# Editing a minibinder against lactoylglutathione lyase

The target is lactoylglutathione lyase from Chloroflexota.

Target sequence: MLKSLIATNIYVKDQNEALRFFTETLGFEIRADVTNGDFRWLSVGLKDQPDLQFGLLALKPGGPLTEEDVTALTKLVEGGKLGAGVWKTDDCRATYEHLKAKGVEFIIPPTDRPYGVTEAVFKDNSGNTFVLQSDK

Starting binder sequence: GPPIIRFEDLESDSDGDVDEANDTPAQARLRAILRRFFGDRPTINGMAALAVVFDYVDLSRQDRAAVKHFLWWEGDNVTINDVINFLAKLARR

Predicted complex (target, then binder):
Amino acid sequence: MLKSLIATNIYVKDQNEALRFFTETLGFEIRADVTNGDFRWLSVGLKDQPDLQFGLLALKPGGPLTEEDVTALTKLVEGGKLGAGVWKTDDCRATYEHLKAKGVEFIIPPTDRPYGVTEAVFKDNSGNTFVLQSDK
Amino acid sequence: GPPIIRFEDLESDSDGDVDEANDTPAQARLRAILRRFFGDRPTINGMAALAVVFDYVDLSRQDRAAVKHFLWWEGDNVTINDVINFLAKLARR
Repeated sequence: MLKSLIATNIYVKDQNEALRFFTETLGFEIRADVTNGDFRWLSVGLKDQPDLQFGLLALKPGGPLTEEDVTALTKLVEGGKLGAGVWKTDDCRATYEHLKAKGVEFIIPPTDRPYGVTEAVFKDNSGNTFVLQSDK
Repeated sequence: GPPIIRFEDLESDSDGDVDEANDTPAQARLRAILRRFFGDRPTINGMAALAVVFDYVDLSRQDRAAVKHFLWWEGDNVTINDVINFLAKLARR
């Protein structure tokens, strides 16, 4: 049976800008940055989850992706239609203030929900949406 | 079972891209294994190469993900040298 997720991907418009955002703004660690030809494997992860990595994949034609595929994916990413996960934090309001001071765009400010969490929604440089949650 | 190549031994002794003339012992062994499975084809199927790499190279779970995505990206357009070169670059990290 399935045990755990060890890798997943987030499509990004510019891998260099995404790397800066994930590492410098969100505090992720680099796990790999290896280029071969037109392929760049760029992955990041959280210090406290050493067994989980996120591939930051370029929104560009090549390999299995046609220009039509890239056009469709880019529109969905820019429109905030592809969620990039629900992320736990110890204090949603404190994290909101910290990230907002670093220039992060929040779509939904910290809001208490009836199911016992405080949550907010922010975007990365590409338009991917992240749900930020803490217990009330 | 099959002899396992240690991933760290695939790192090159030099800074250049790999080629057969400059193979480390581990690179030469992996090249021979891949040629046994794929012969002298100018390009090979990336997912078939992945199966061979996973059987013969001792990769961490994280490095397996990198190799899988590289070979998936390459489709039917990867050379044996490209496989070894990617592994060598990954091992330098």

Every structure and binding outcome described here is predicted by computation, not measured.

## Design 1: R61K+L90P

R61K+L90P makes the modelled interaction much weaker than at the start. Binder R61, on helix 3, originally rests against target I6, while L90, on helix 4, grazes target V34. The edited binder cannot be placed reliably. Proline may disrupt helix 4, although its effect cannot be separated from the lysine's. The starting design remains the current lead.

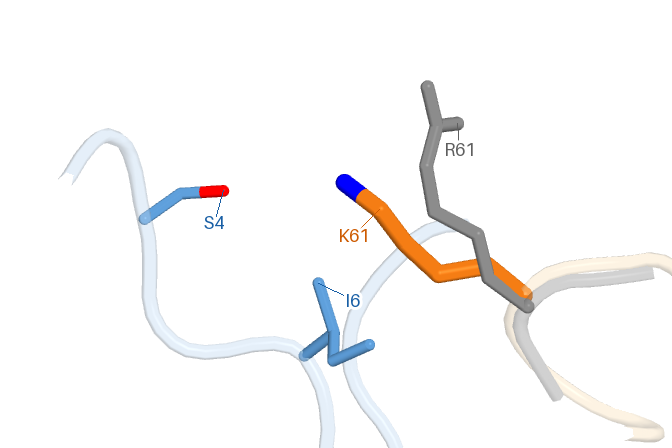
R61K laid onto the earlier pose near target S4 and I6, with the old side chain gray, the new one orange and target residues blue. Throughout, dashed lines are the polar contacts of just the one model drawn; only those that persist from model to model count as bonds in the text.

## Design 2: Q62Y+A66L

By the score, Q62Y+A66L is far inferior to the current lead. Binder Q62 hydrogen-bonds to the target's P50 backbone and, through its own backbone, to target Q53; A66 lies against target W41. With both enlarged, no dependable binding arrangement emerges, perhaps because the extra bulk keeps helix 3 from settling onto the target.

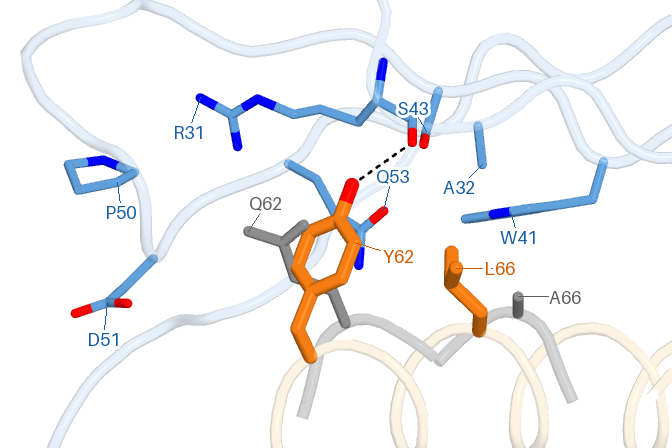
Q62Y+A66L among target residues including W41, P50, D51 and Q53.

## Design 3: A65V+W73Y

With A65V+W73Y, the modelled interaction gets much stronger. Alanine only brushes target A7, W41 and Q53, whereas valine packs against A7 and W41, plausibly filling a small hydrophobic gap. Tyrosine preserves tryptophan's hydrogen bond to target D38 and its packing against D38, F39, G62 and G63.

Binder Q62 also trades its bond to the target's P50 backbone for bonds to the I6 backbone and Q53, and binder L90 settles against target V34. The contacts point toward valine, but neither edit is tested alone. Both carry forward into the current lead.

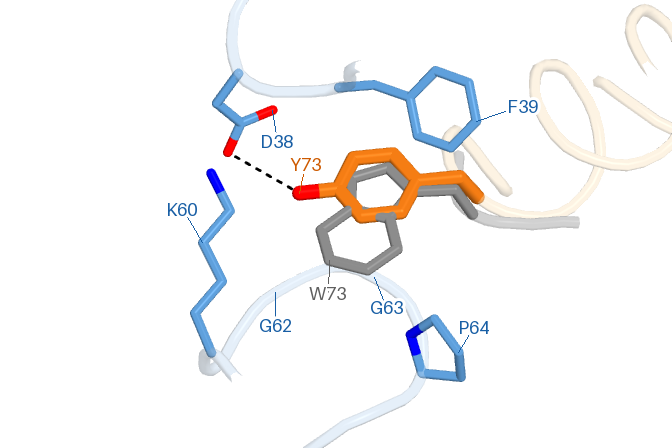
W73Y beside target D38, F39, G62 and G63.

## Design 4: V65L+D82M

V65L+D82M greatly weakens the modelled interaction. Leucine keeps contact with target A7 but loses W41, and binder Q62 loses hydrogen bonds to target I6, D51 and Q53. On helix 4, methionine hardly reaches target N36, like the aspartate before it. A reasonable inference is that leucine is too long and displaces the neighboring part of helix 3.

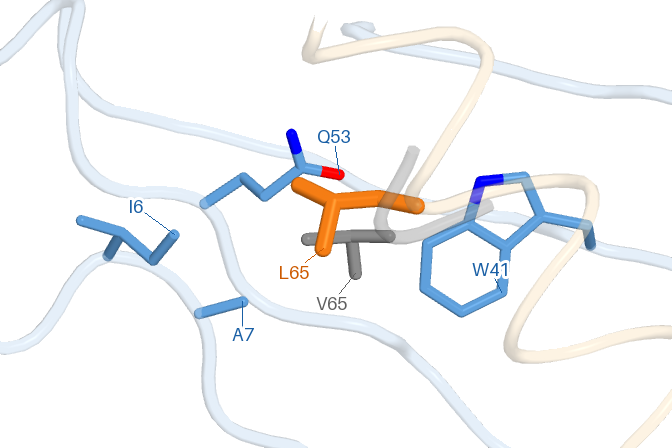
V65L with target I6, A7, W41 and Q53.

## Design 5: F86Y+R93Q

The score rates F86Y+R93Q inferior to the current lead. On helix 4, F86 nestles against target V34, F39 and W41; tyrosine meets V34 and N36 instead, possibly because its hydroxyl suits the aromatic patch poorly. At the binder's tail, glutamine exchanges arginine's bond to the target's R31 backbone and contact with A32 for contact with V34. Binder Q62 again loses hydrogen bonds.

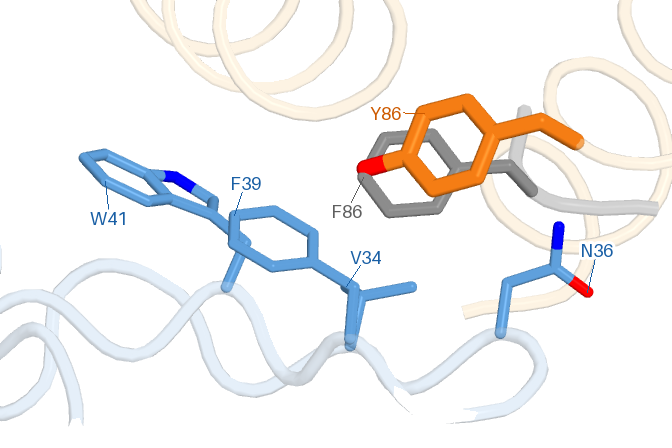
F86Y near target V34, N36, F39 and W41.

## Design 6: R61Y+F70I

The modelled interaction gets weaker with R61Y+F70I. Tyrosine keeps arginine's contact with target I6 and adds hydrogen bonds to I6, D51 and Q53, but binder Q62 loses bonds to those same residues. The new bonds may therefore just replace existing ones. Further along helix 3, isoleucine still touches target N36 and F39, though without phenylalanine's broad aromatic face.

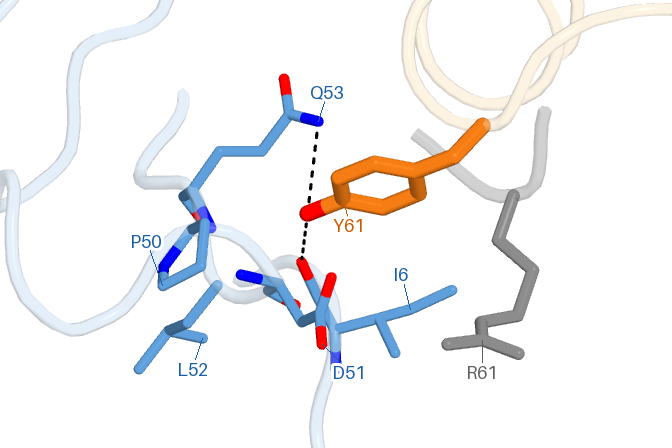
R61Y alongside target I6, D51 and Q53.

## Design 7: R61S+H69F

R61S+H69F leaves the modelled interaction about the same. Serine gives up most of the contact with target I6. Phenylalanine, on helix 3, retains histidine's packing against target W41 but cannot hydrogen-bond to N9. Either the lost contacts matter little or the changes offset each other, since binder V65 now reaches target I6. The current lead stays unchanged.

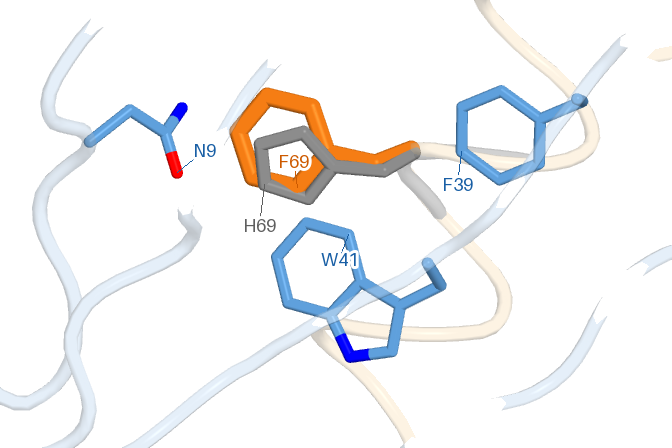
H69F with target N9, F39 and W41.

## Design 8: V65M+F70W

V65M+F70W is inferior by the score. Although longer than valine, methionine only skims target A7, W41 and Q53. Tryptophan keeps contact with target F39 but loses N36. Binder R61 gains a salt bridge to target D51, while binder Q62 sheds hydrogen bonds. Larger side chains seem to fit less closely here.

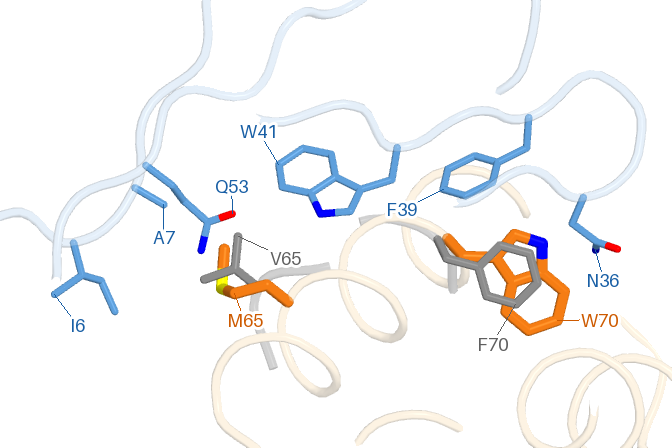
V65M+F70W near target A7, N36, F39, W41 and Q53.

## Design 9: F70E+D82Q

A much weaker modelled interaction follows from F70E+D82Q. In the current lead, F70 covers target N36 and F39, and D82 only just reaches N36. The variant has no trustworthy placement. Glutamate is the likelier cause, since it puts a charge where a nonpolar ring meets an aromatic surface.

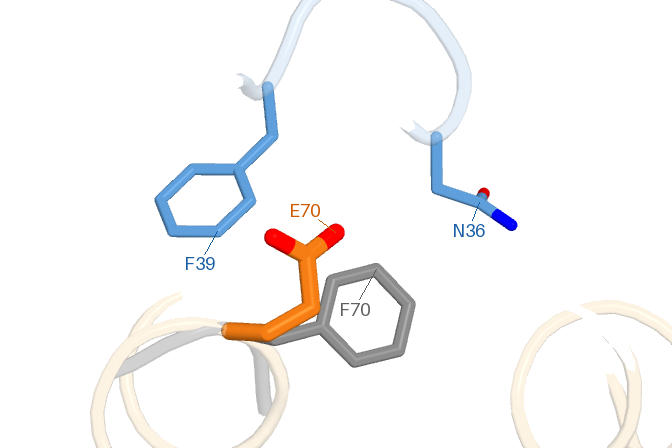
F70E laid onto the earlier pose beside target N36 and F39.

## Design 10: R61M+F86R

R61M+F86R comes out far inferior by the score. The edits replace the binder residues that meet target I6 and the V34, F39 and W41 patch, and the prediction no longer settles on a clear complex. Burying arginine's charge in that hydrophobic patch would probably be costly, though methionine may contribute too.

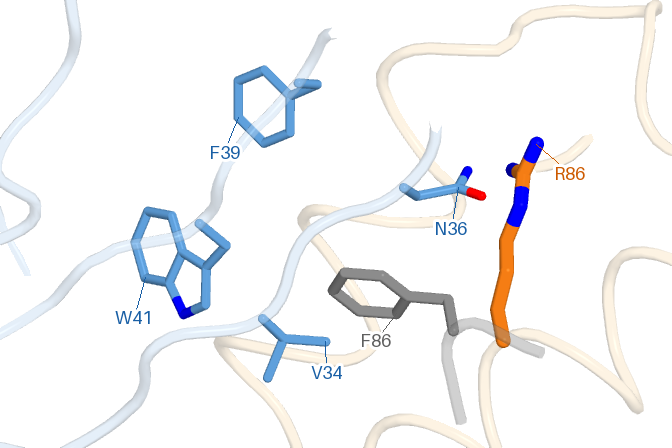
F86R with target V34, N36, F39 and W41.

## Design 11: D82I+N85H

D82I+N85H weakens the modelled interaction. Both helix 4 positions make only glancing contact with target N36, before and after, so their own contacts do not explain the result. Elsewhere, binder Q62 and R93 lose their bonds to the target backbone at I6 and R31, and binder K89 leaves target V34.

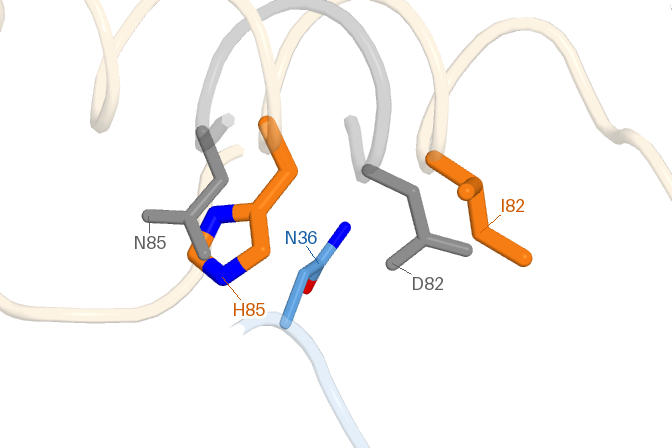
D82I+N85H next to target N36.

## Design 12: V65S+E74L

Judged by the score, V65S+E74L is inferior to the current lead. Small, polar serine loses valine's packing against target A7 and W41, and binder Q62 returns from target I6 to the P50 backbone, as with the original alanine. Leucine removes the negative charge of binder E74 from beside target D38 but finds no stable contact. Any relief from repulsion appears too small to cover the lost packing.

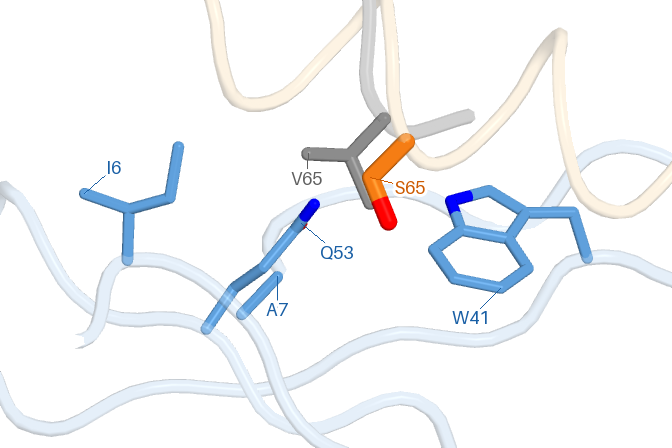
V65S near target I6, A7, W41 and Q53.

## Design 13: Y73Q+F86R

With Y73Q+F86R, the modelled interaction becomes far weaker. Binder Y73 spans target D38, F39, G62 and G63, and binder F86 also leans on target F39. With both rings gone, the binder's position is too uncertain to read new contacts. This resembles the earlier F86R result, so it says little about glutamine itself.

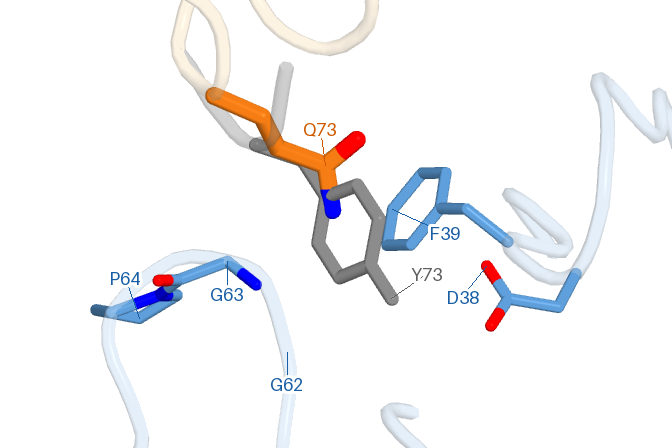
Y73Q beside target D38, F39, G62, G63 and P64.

## Design 14: W72R+R93Q

W72R+R93Q is superior to the current lead by the score. On helix 3, tryptophan's packing against target P64 gives way to arginine's light touch on G63 and P64. Binder Q93 lies against target A32 and V34 and hydrogen-bonds to the backbone of D33 instead of R31, so the shorter amide may suit this strand.

Yet R93Q also appears in design 5, without that bond and with an inferior score. Its value may depend on its partner, or W72R may supply the gain. Both edits join the current lead.

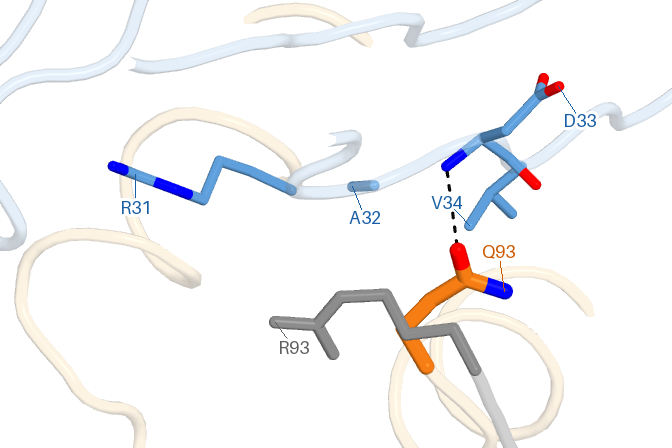
R93Q along target R31, A32, D33 and V34.

## Design 15: A66G+H69Q

A66G+H69Q strengthens the modelled interaction. Glycine relinquishes most of alanine's contact with target W41. Glutamine stays against W41 but loses histidine's bond to target N9 and contact with L57. Meanwhile, binder Q62 gains packing against target D51, and binder V65 against target Q53. Less bulk over W41 may let helix 3 seat better, though neither edit is isolated. This design becomes the current lead.

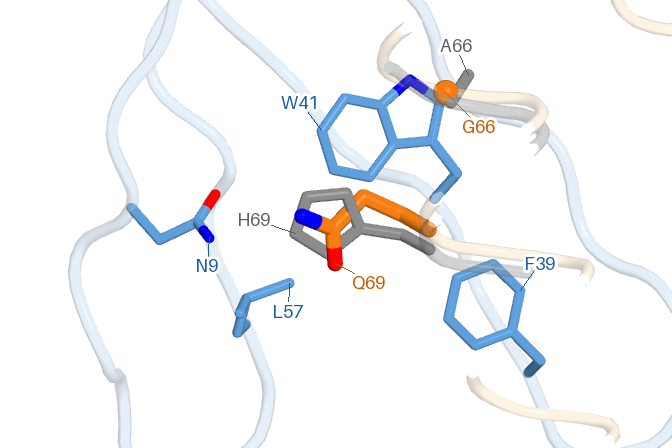
A66G+H69Q with target N9, F39, W41 and L57.

## Design 16: F70L+K89D

The score places F70L+K89D as far inferior to the current lead. Leucine still meets target N36 and F39, and aspartate, like lysine, touches target V34, but binder F86 loses target F39. These modest changes do not explain so large a drop. Losing the ring may matter, as may bringing a carboxylate up to the nonpolar V34.

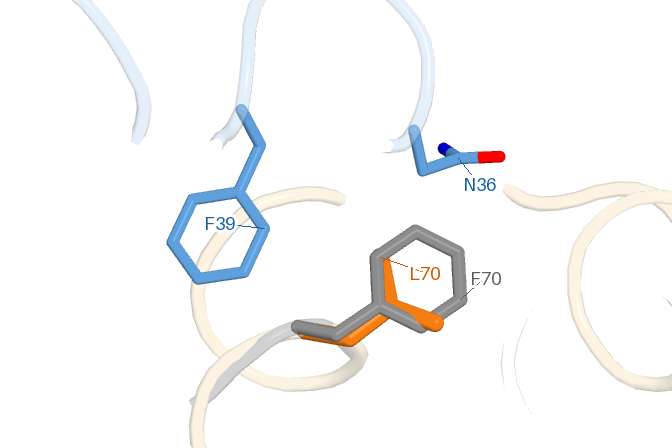
F70L beside target N36 and F39.

## Design 17: F70I+E74R

F70I+E74R yields a weaker modelled interaction. Isoleucine contacts target N36 and F39 and now W41 too, while arginine removes the like-charge pairing with target D38 and hydrogen-bonds to N36. However, binder F86 shifts from target V34 and F39 toward N36. The local gains seem to come at the expense of helix 4's hydrophobic packing.

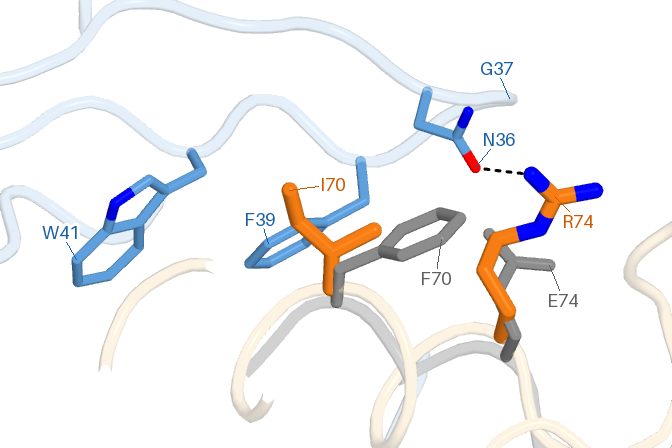
F70I+E74R near target N36, G37, F39 and W41.

## Design 18: Q62E+K89Y

Q62E+K89Y proves far inferior by the score. Glutamate forms a salt bridge with target R31 and keeps its own backbone bond to Q53, but loses glutamine's other bonds to target I6, D51 and Q53. A likely reason is that a carboxylate, unlike an amide, cannot donate hydrogen bonds to backbone carbonyls. Tyrosine maintains lysine's contact with target V34, and its share of the loss is unknown.

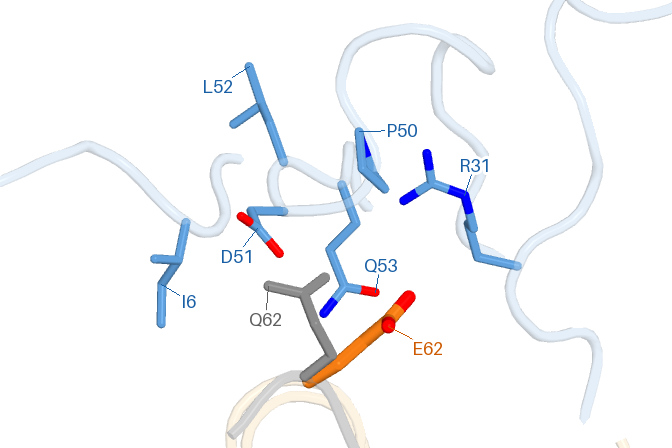
Q62E among target residues including I6, R31, D51 and Q53.

## The final design

The best design overall is design 15, which carries A65V+A66G+H69Q+W72R+W73Y+R93Q. It is far superior to the start by the score, and its interface is predicted with confidence.

Final binder sequence: GPPIIRFEDLESDSDGDVDEANDTPAQARLRAILRRFFGDRPTINGMAALAVVFDYVDLSRQDRVGVKQFLRYEGDNVTINDVINFLAKLARQ

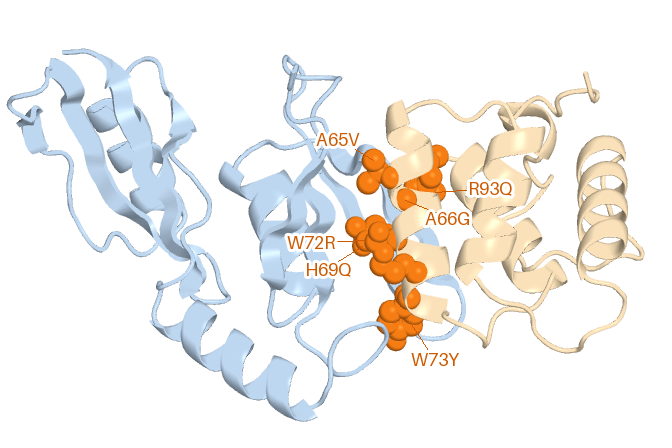
The whole final complex, with the target pale blue, the binder pale orange and side chains that differ from the start as orange spheres.

## What this target wants from a binder

The predictions favor a polar anchor beside closely fitted nonpolar side chains. On helix 3, glutamine at 62 hydrogen-bonds to target I6, D51 and Q53, and many inferior designs disturb those bonds. Valine at 65 fits against target A7 and W41, where designs with alanine, serine, leucine or methionine fare worse. Glycine at 66 and glutamine at 69 are favored as a pair.

Around target F39, the predictions favor aromatic rings: phenylalanine at binder positions 70 and 86, and at 73 a ring that can also hydrogen-bond to target D38. Binder K89, L90 and Q93 cover target V34, with Q93 favored in combination with R72.

Because the edits come in pairs, single-position preferences remain inferences. They argue against replacing binder Q62 or F70, adding polarity at 86, placing an acid at 89 or putting proline in helix 4. A new hydrogen bond or salt bridge is unlikely to improve predicted binding if it displaces the contacts that already carry the interface.